# Designing a minibinder against a DUF192 domain-containing protein

The target was a DUF192 domain-containing protein from Methylomonas sp.

Target sequence: MNIRFIRIIHSLVFLLNAPASYPDNLLKPGVISFTNDLTLHVEIADTQELREFGLMQRTTLENNAGMLFVYPDEDVRGVWMKNTLLALDVLFLSETGKIVSMLQNLQPCKQSPCSIYSSHQKAQFMLEVNAGFIARHTIKLGQDVMLDYQHTMP

Starting binder sequence: DDDDEDDEQNEGFILIALLFIKKTKEKDPELARKLKRILKKFKSGDPEEREKIMDEFQELLKDHRLDPRN

Structure prediction before any mutation:
């Protein structure tokens, strides 16, 4: 007669014993929704250090992936392609998620000086994606997107 | 035509230089003066000199731990 569930503790230990060798240095995740059938999975750059590094040294980026740069205020933003190995499209977003400015087909910068680009409009977010995204999906100025990411502070 | 693309990149540089001048003018007026001189040279300079002026600007930002993405 067995009246105890000794294996309950064993099951909890399995759930807590994720392998330490599995890499877990990814940035915080987020989701950008443009339409029901267009969704981006983004890494969040919400510190000075993360924004300055950005997508530097990346050799691949999936077409449904990107990086969302999050700023503490809404202001004119700059971007450059320093140490960036991928060609990128850039979307600048207002605090409400409206596309206020776009840059298409920015190329890698291999040698200083790198071109500096401006949002020309105040933006709270910058979204970097593979070059061609804007044309492929017919992205328009003034279009709204939904941002779903975990805020650091309430 | 490459001239149109160059004008857009030049306008971006000017706007970002003005932004850093504004942000630094009260805390580091010497840096703001250096940035103003760089911007003046860029606006009035020969197109062939713009690459050198942009390099000077980017070195100045690096020395002061400033980055166009911030």
């Amino acid at each position: 007669m067995n009246i105890r569930f000794i294996r309950i503790i064993h099951s909890l230990v399995f759930l807590l014993n994720a392998p330490a060798s599995y890499p877990d240095n990814l940035l915080k995740p987020g989701v950008i929704s443009f339409t029901n059938d267009l969704t981006l999975h983004v890494e969040i750059a919400d510190t000075q250090e993360l924004r300055e590094f950005g997508l530097m040294q990346r050799t691949t980026l999936e077409n449904n992936a990107g990086m969302l740069f999050v700023y503490p205020d809404e202001d004119v933003r700059g971007v450059w392609m320093k140490n960036t190995l991928l060609a990128l499209d850039v979307l600048f977003l207002s605090e409400t998620g409206k596309i206020v400015s776009m840059l298409q087909n920015l190329q890698p910068c291999k040698q200083s000086p790198c071109s500096i680009y401006s949002s020309h409009q105040k933006a709270q977010f910058m979204l970097e994606v593979n070059a061609g995204f804007i044309a492929r999906h017919t992205i328009k100025l003034g279009q709204d997107v939904m941002l779903d990411y975990q805020h650091t502070m309430p | 035509d490459d001239d149109d693309e160059d004008d857009e990149q030049n306008e971006g540089f000017i706007l970002i230089a003005l932004l850093f001048i504004k942000k630094t003018k009260e805390k580091d007026p010497e840096l703001a003066r250096k940035l103003k001189r760089i911007l003046k040279k860029f606006k009035s300079g020969d197109p062939e000199e713009r690459e050198k002026i942009m390099d000077e600007f980017q070195e100045l930002l690096k020395d002061h731990r400033l980055d166009p993405r911030n």

All structures and outcomes described here were computed predictions, not measurements.

## Trial 1: Q9E+R69K

Q9E+R69K was predicted to be a roughly neutral change. In helix 1, E9 kept the glutamine's hydrogen bonds and packing with target S115 and Y117. In the binder's C-terminal loop, K69 lost the arginine's hydrogen bond to the backbone of target E52 but lay against E52 and V79, while keeping the W80 contact and the backbone hydrogen bond to Y71. The exchanges may have balanced out, and the starting design remained the baseline.

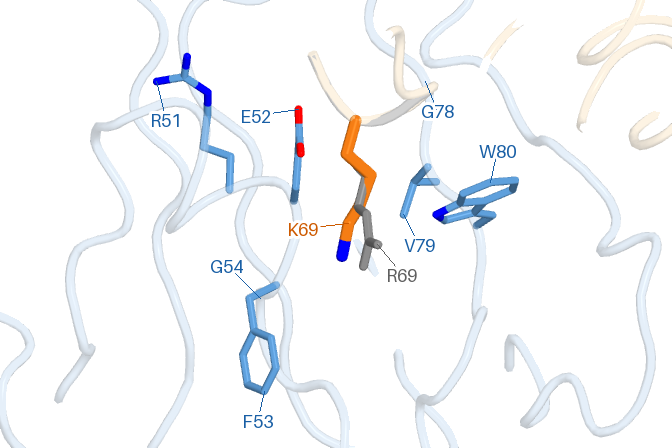
R69K near target E52, V79 and W80, with the old side chain in gray, the new one in orange and target residues in blue. These views use one predicted model apiece and draw its polar contacts as dashes; a bond that most other predictions lack is treated as absent in the text.

## Trial 2: I16H

The I16H variant was predicted to bind the target far worse. I16, in helix 1, had rested against target G78, I116 and S118. Histidine lost the S118 contact, and a new hydrogen bond from binder Q58 to target S112 did not compensate. A flat, polar ring probably suited this patch less well than a branched hydrocarbon. The mutation was dropped.

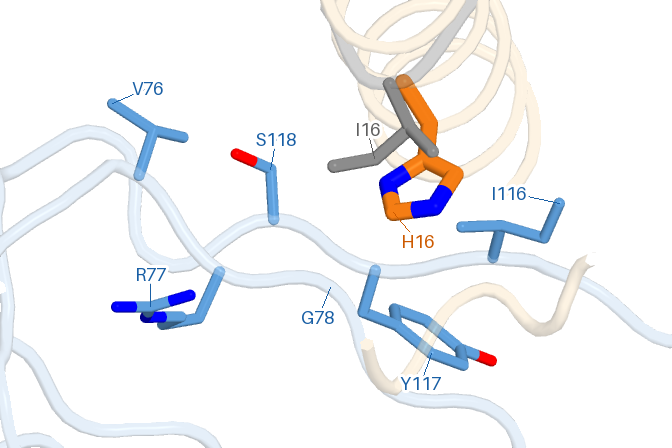
I16H beside target G78, I116 and S118.

## Trial 3: I16A+L19S+Q58W

For I16A+L19S+Q58W, the computed verdict was a large loss. The binder could not be placed reliably on the target. In the baseline, I16 had covered target G78, I116 and S118, and L19 had grazed D75 and V76. Q58, in helix 3, had lain against target W80, P113 and C114 and hydrogen-bonded to the C114 backbone. Shrinking two side chains while enlarging a third may have spoiled the fit, but no single mutation could be blamed. None was kept.

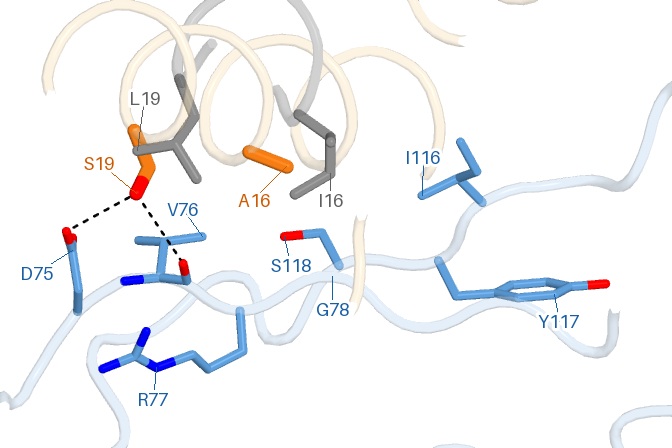
I16A and L19S near target D75, V76, G78, I116 and S118.

## Trial 4: E11L+D67E

With E11L+D67E, the complex was predicted to form far less readily. No dependable binding arrangement emerged. Binder E11 had touched target H120, while binder D67 had sat against target W80 and the like-charged E52. Leucine removed a polar partner for the histidine, and glutamate kept the negative charge on a longer side chain. Either might have hurt, and the baseline was unchanged.

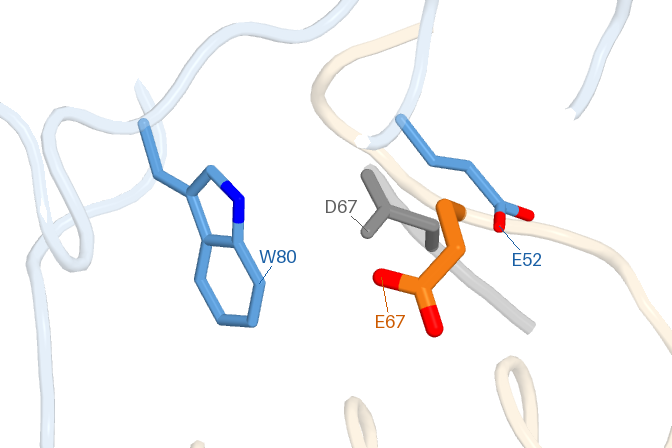
D67E beside target E52 and W80.

## Trial 5: K22R

Following K22R, the binder was expected to hold the target more tightly. K22, in helix 1, had made no lasting contact, whereas R22 formed a salt bridge with D75 in a target loop. Arginine's longer reach and broad guanidinium group probably made that carboxylate easier to engage. This variant became the baseline.

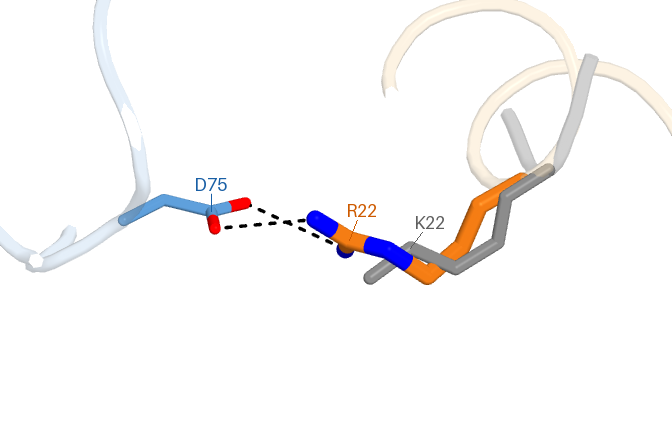
K22R beside target D75.

## Trial 6: D67N+R69K+N70S

D67N+R69K+N70S improved predicted binding. All three mutations lay in the C-terminal loop. N67 removed a negative charge next to target E52, hydrogen-bonded to that residue's backbone and touched W80. K69 gave up the arginine's bond to the E52 backbone but settled against target F69, V79, W80 and M126 and formed a salt bridge with E128, keeping its backbone bond to Y71. S70 lost a hydrogen bond to target Q48 but still bonded to E52 and, through its own backbone, to R51.

Elsewhere, binder L19, K23 and R65 gained contacts with target D75, D73 and Q48, respectively, while Q9 lost its packing with target S115 and P68 its backbone bond to G78. Charge relief and the new lysine salt bridge were plausible contributors, but neither was isolated, and R69K had been part of a neutral pair in trial 1. All three mutations were carried forward.

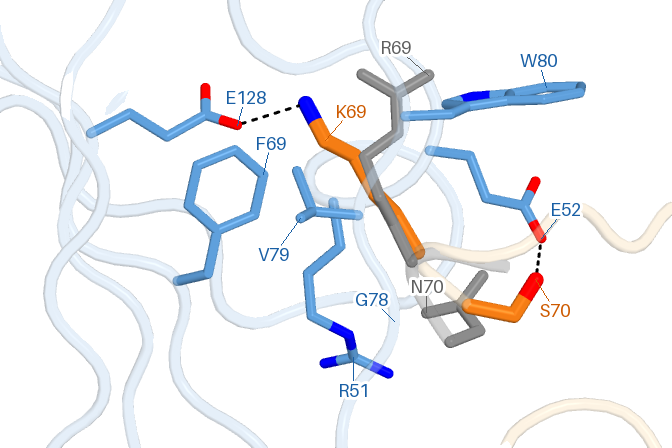
R69K and N70S among target R51, E52, F69, V79, W80 and E128.

## Trial 7: L19Q+P68H+K69F

The prediction marked L19Q+P68H+K69F as probably a far worse binder. Its position on the target was too uncertain to assign contacts. Previously, L19 had touched target D75, P68 had nestled against target W80 and I116, and K69 had paired with target E128. Phenylalanine could not supply that charge, and histidine lacked proline's backbone restraint, although the three effects could not be separated. The variant was discarded.

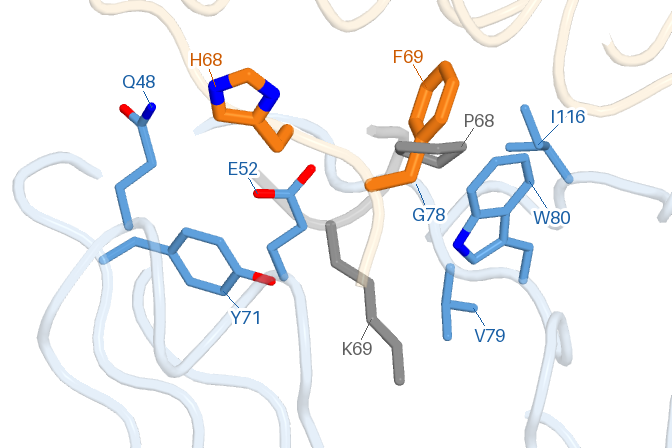
K69F and P68H near target E52, Y71, V79, W80 and I116.

## Trial 8: P68A

The P68A variant was predicted to bind far more weakly. This mutation alone left the binder without a well-defined placement. The proline ring had contacted target W80 and I116, and it probably also held the loop in a shape that presented binder K69 to the target. Alanine offered less surface and more flexibility. The baseline kept P68.

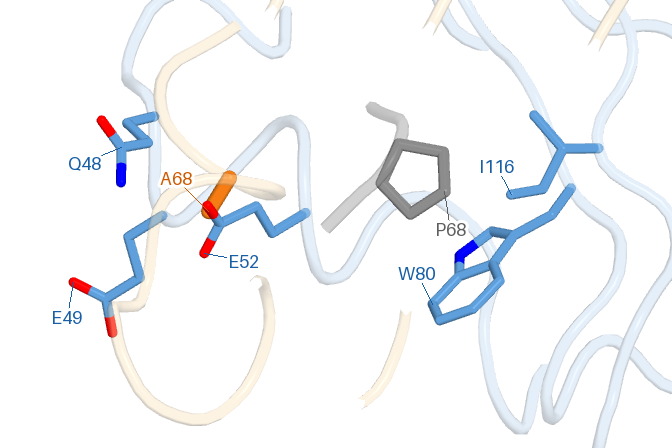
P68A laid onto the earlier design's pose, near target E52, W80 and I116.

## Trial 9: K69T

K69T was assessed next, and the computed verdict was a large loss. Again, no reliable complex was obtained. Short, uncharged threonine presumably could neither stretch along target F69, V79, W80 and M126 nor replace lysine's salt bridge to E128. Its branching near the backbone may also have disturbed the loop. K69 was retained.

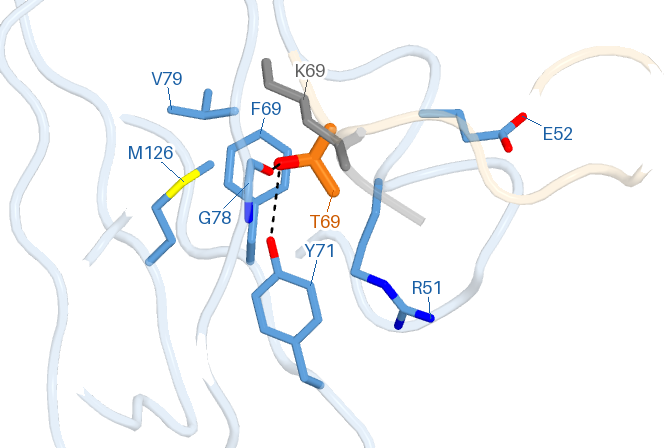
K69T near target F69, Y71, V79 and M126.

## Trial 10: E11K+K69A

With E11K+K69A, the complex was expected to form much less readily. K11 only brushed target H120, against which the glutamate had rested. A69 kept the backbone hydrogen bond to target Y71 but lost the hydrophobic contacts and the E128 salt bridge. Binder Q9 gained packing with target Y117. The result was consistent with a need for the lysine side chain at position 69, though E11K may have contributed. Neither mutation was kept.

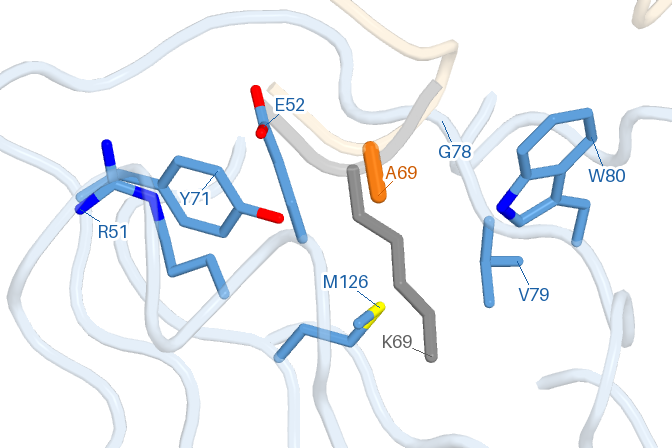
K69A near target Y71, V79, W80 and M126.

## Trial 11: K69Y

Following K69Y, the binder was predicted to hold the target far less tightly. Tyrosine kept contact with target F69, V79, W80 and M126, reached R51 and E52, and made hydrogen bonds with R51 and the W80 backbone. However, the salt bridge to E128 and the backbone bond to Y71 disappeared. Binder N67 and S70 rearranged their contacts, and L19 came away from target D75.

Filling the hydrophobic site was apparently not enough, which suggested that lysine's charge or slender shape also mattered. The baseline stayed as it was.

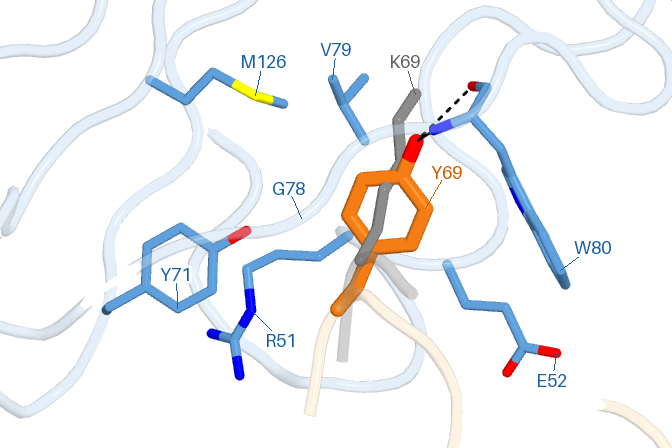
K69Y among target R51, E52, Y71, V79, W80 and M126.

## Trial 12: G12S+L15E

G12S+L15E strengthened modelled binding. In helix 1, G12 had only skimmed the target, whereas S12 lay against target Y117 and S118 and hydrogen-bonded to the S118 backbone. E15 preserved leucine's packing with target S118 and H120 and added hydrogen bonds to both. Binder K23 lost salt bridges with target D73 and D75.

This polar stretch of target loop seemed to favor partners that could hydrogen-bond as well as pack, although neither mutation was tested alone. Both entered the baseline.

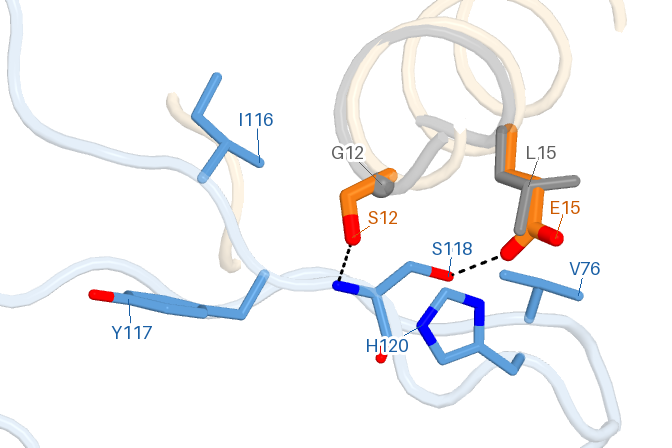
L15E and G12S beside target Y117, S118 and H120.

## Trial 13: E51K

The prediction marked E51K as probably a neutral change. E51, in helix 3, had leaned on target P113, which the lysine hardly reached. Since reversing the charge and loosening the contact had little effect, this position was probably peripheral. The mutation was not adopted.

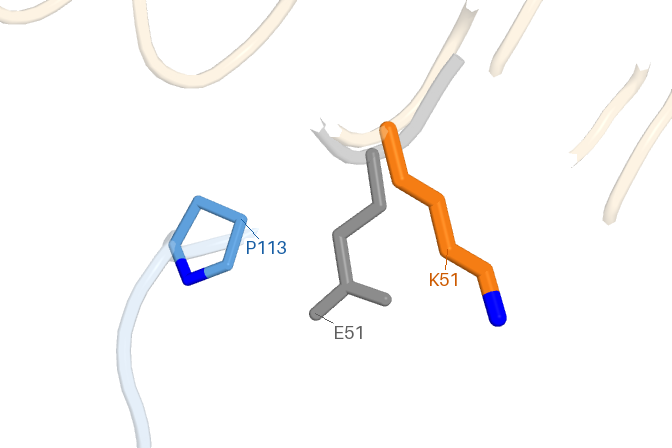
E51K near target P113.

## Trial 14: D7A+F13L

The D7A+F13L variant was predicted to bind the target worse. Neither helix 1 position had made a persistent target contact. A7 still made none, while L13 now touched target I116. Binder Q9 gained a hydrogen bond to the I116 backbone, K23 regained its salt bridge to target D73, and P68 regained its backbone bond to target G78. Against that, binder L19 and E51 lost their packing with target D75 and P113, and D55 lost its hydrogen bond to target S112.

These mixed changes did not clearly explain the loss, which might have arisen within the binder's own fold. The pair was dropped.

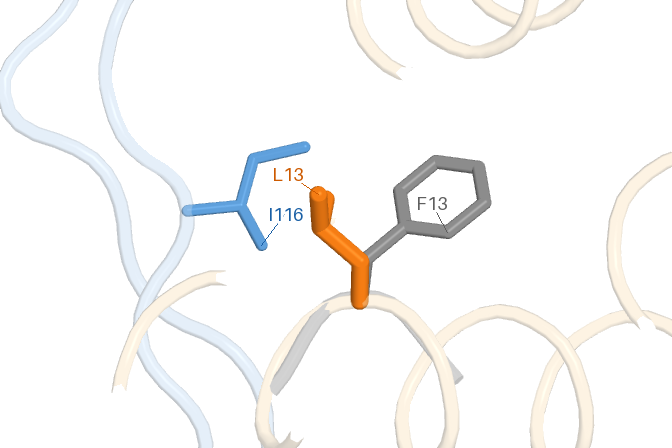
F13L beside target I116.

## Trial 15: D1S

For D1S, the computed verdict was neutral. Neither aspartate nor serine at the binder's N-terminus stayed in contact with the target, so the lost charge probably lay too far away to matter. The baseline kept D1.

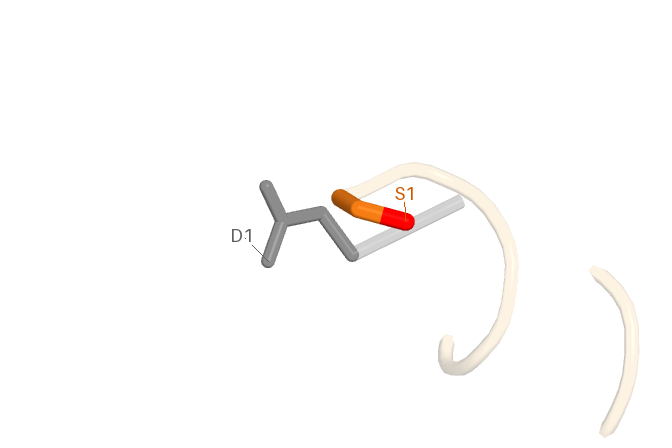
D1S, with no target residue close enough to be drawn.

## Trial 16: K23H+D55N

With K23H+D55N, the complex was predicted to form about as readily as before. In helix 1, K23 had only grazed target Q48, whereas H23 hydrogen-bonded to target D75. In helix 3, N55 stayed against target P113 but lost the aspartate's hydrogen bond to S112. The changes may have cancelled, or both may have been minor. Neither was carried forward.

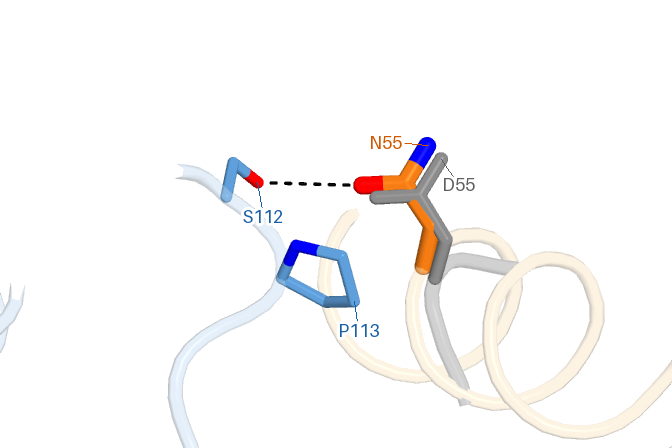
D55N beside target S112 and P113.

## Trial 17: Q58I

Following Q58I, the binder was expected to bind about as tightly as the baseline. Isoleucine kept contact with target W80 and I116 but lost the P113 contact and the hydrogen bond to the C114 backbone. Binder D55 also let go of target S112 and P113, and binder K23 came near the like-charged target R51. The contacts with target S112 to C114 thus seemed dispensable here, perhaps because a hydrophobic side chain against W80 and I116 compensated. Q58 was retained.

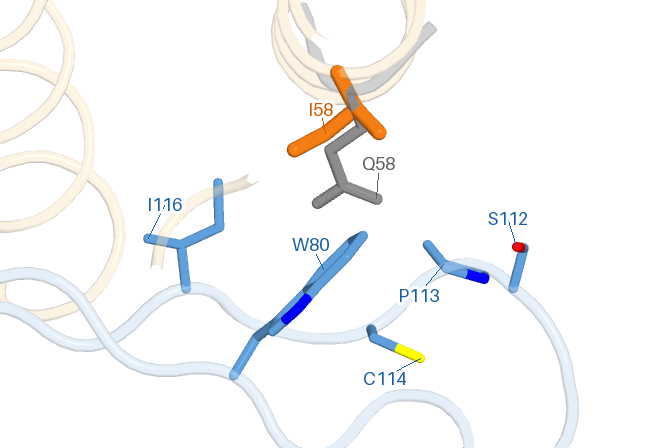
Q58I among target W80, P113, C114 and I116.

## Final design

The best design was the baseline established in trial 12. It carried G12S+L15E+K22R+D67N+R69K+N70S and was predicted to bind far better than the starting design, with a confidently modelled interface.

Final binder sequence: DDDDEDDEQNESFIEIALLFIRKTKEKDPELARKLKRILKKFKSGDPEEREKIMDEFQELLKDHRLNPKS

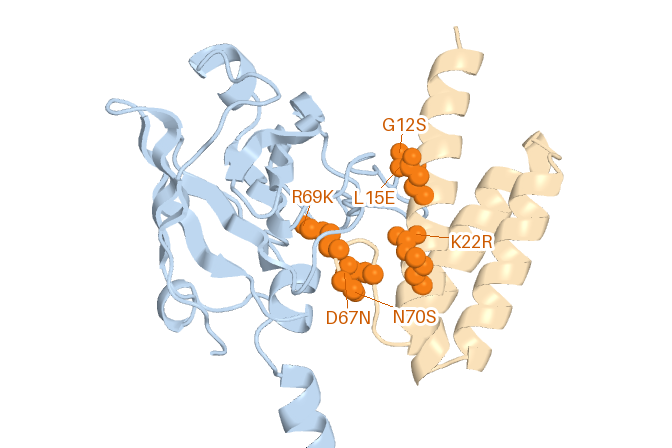
The whole final complex, with the target in pale blue, the binder in pale orange and the side chains that differ from the start as orange spheres.

## What the target wanted from a binder

The predictions most clearly favored proline at binder position 68 and lysine at 69. P68 rested on target W80 and I116. K69 ran along target F69, V79, W80 and M126 to pair with E128, while its backbone bonded to Y71. Arginine had served there in the starting loop, but every variant with an uncharged residue at 69 fared far worse. The favored loop also placed neutral, polar N67 and S70 beside target E52.

Along helix 1, the predictions favored an aliphatic I16 against target G78, I116 and S118, and an arginine at 22 to reach target D75. Hydrogen-bonding side chains at 12 and 15, tested together, suited target S118 and H120. Helix 3 was more forgiving: position 51 accepted a charge reversal, and 58 accepted glutamine or isoleucine, both of which touched target W80 and I116.

The predictions argued against histidine at 16, against giving up the proline at 68, and against short or aromatic side chains at 69, even one that covered the hydrophobic site.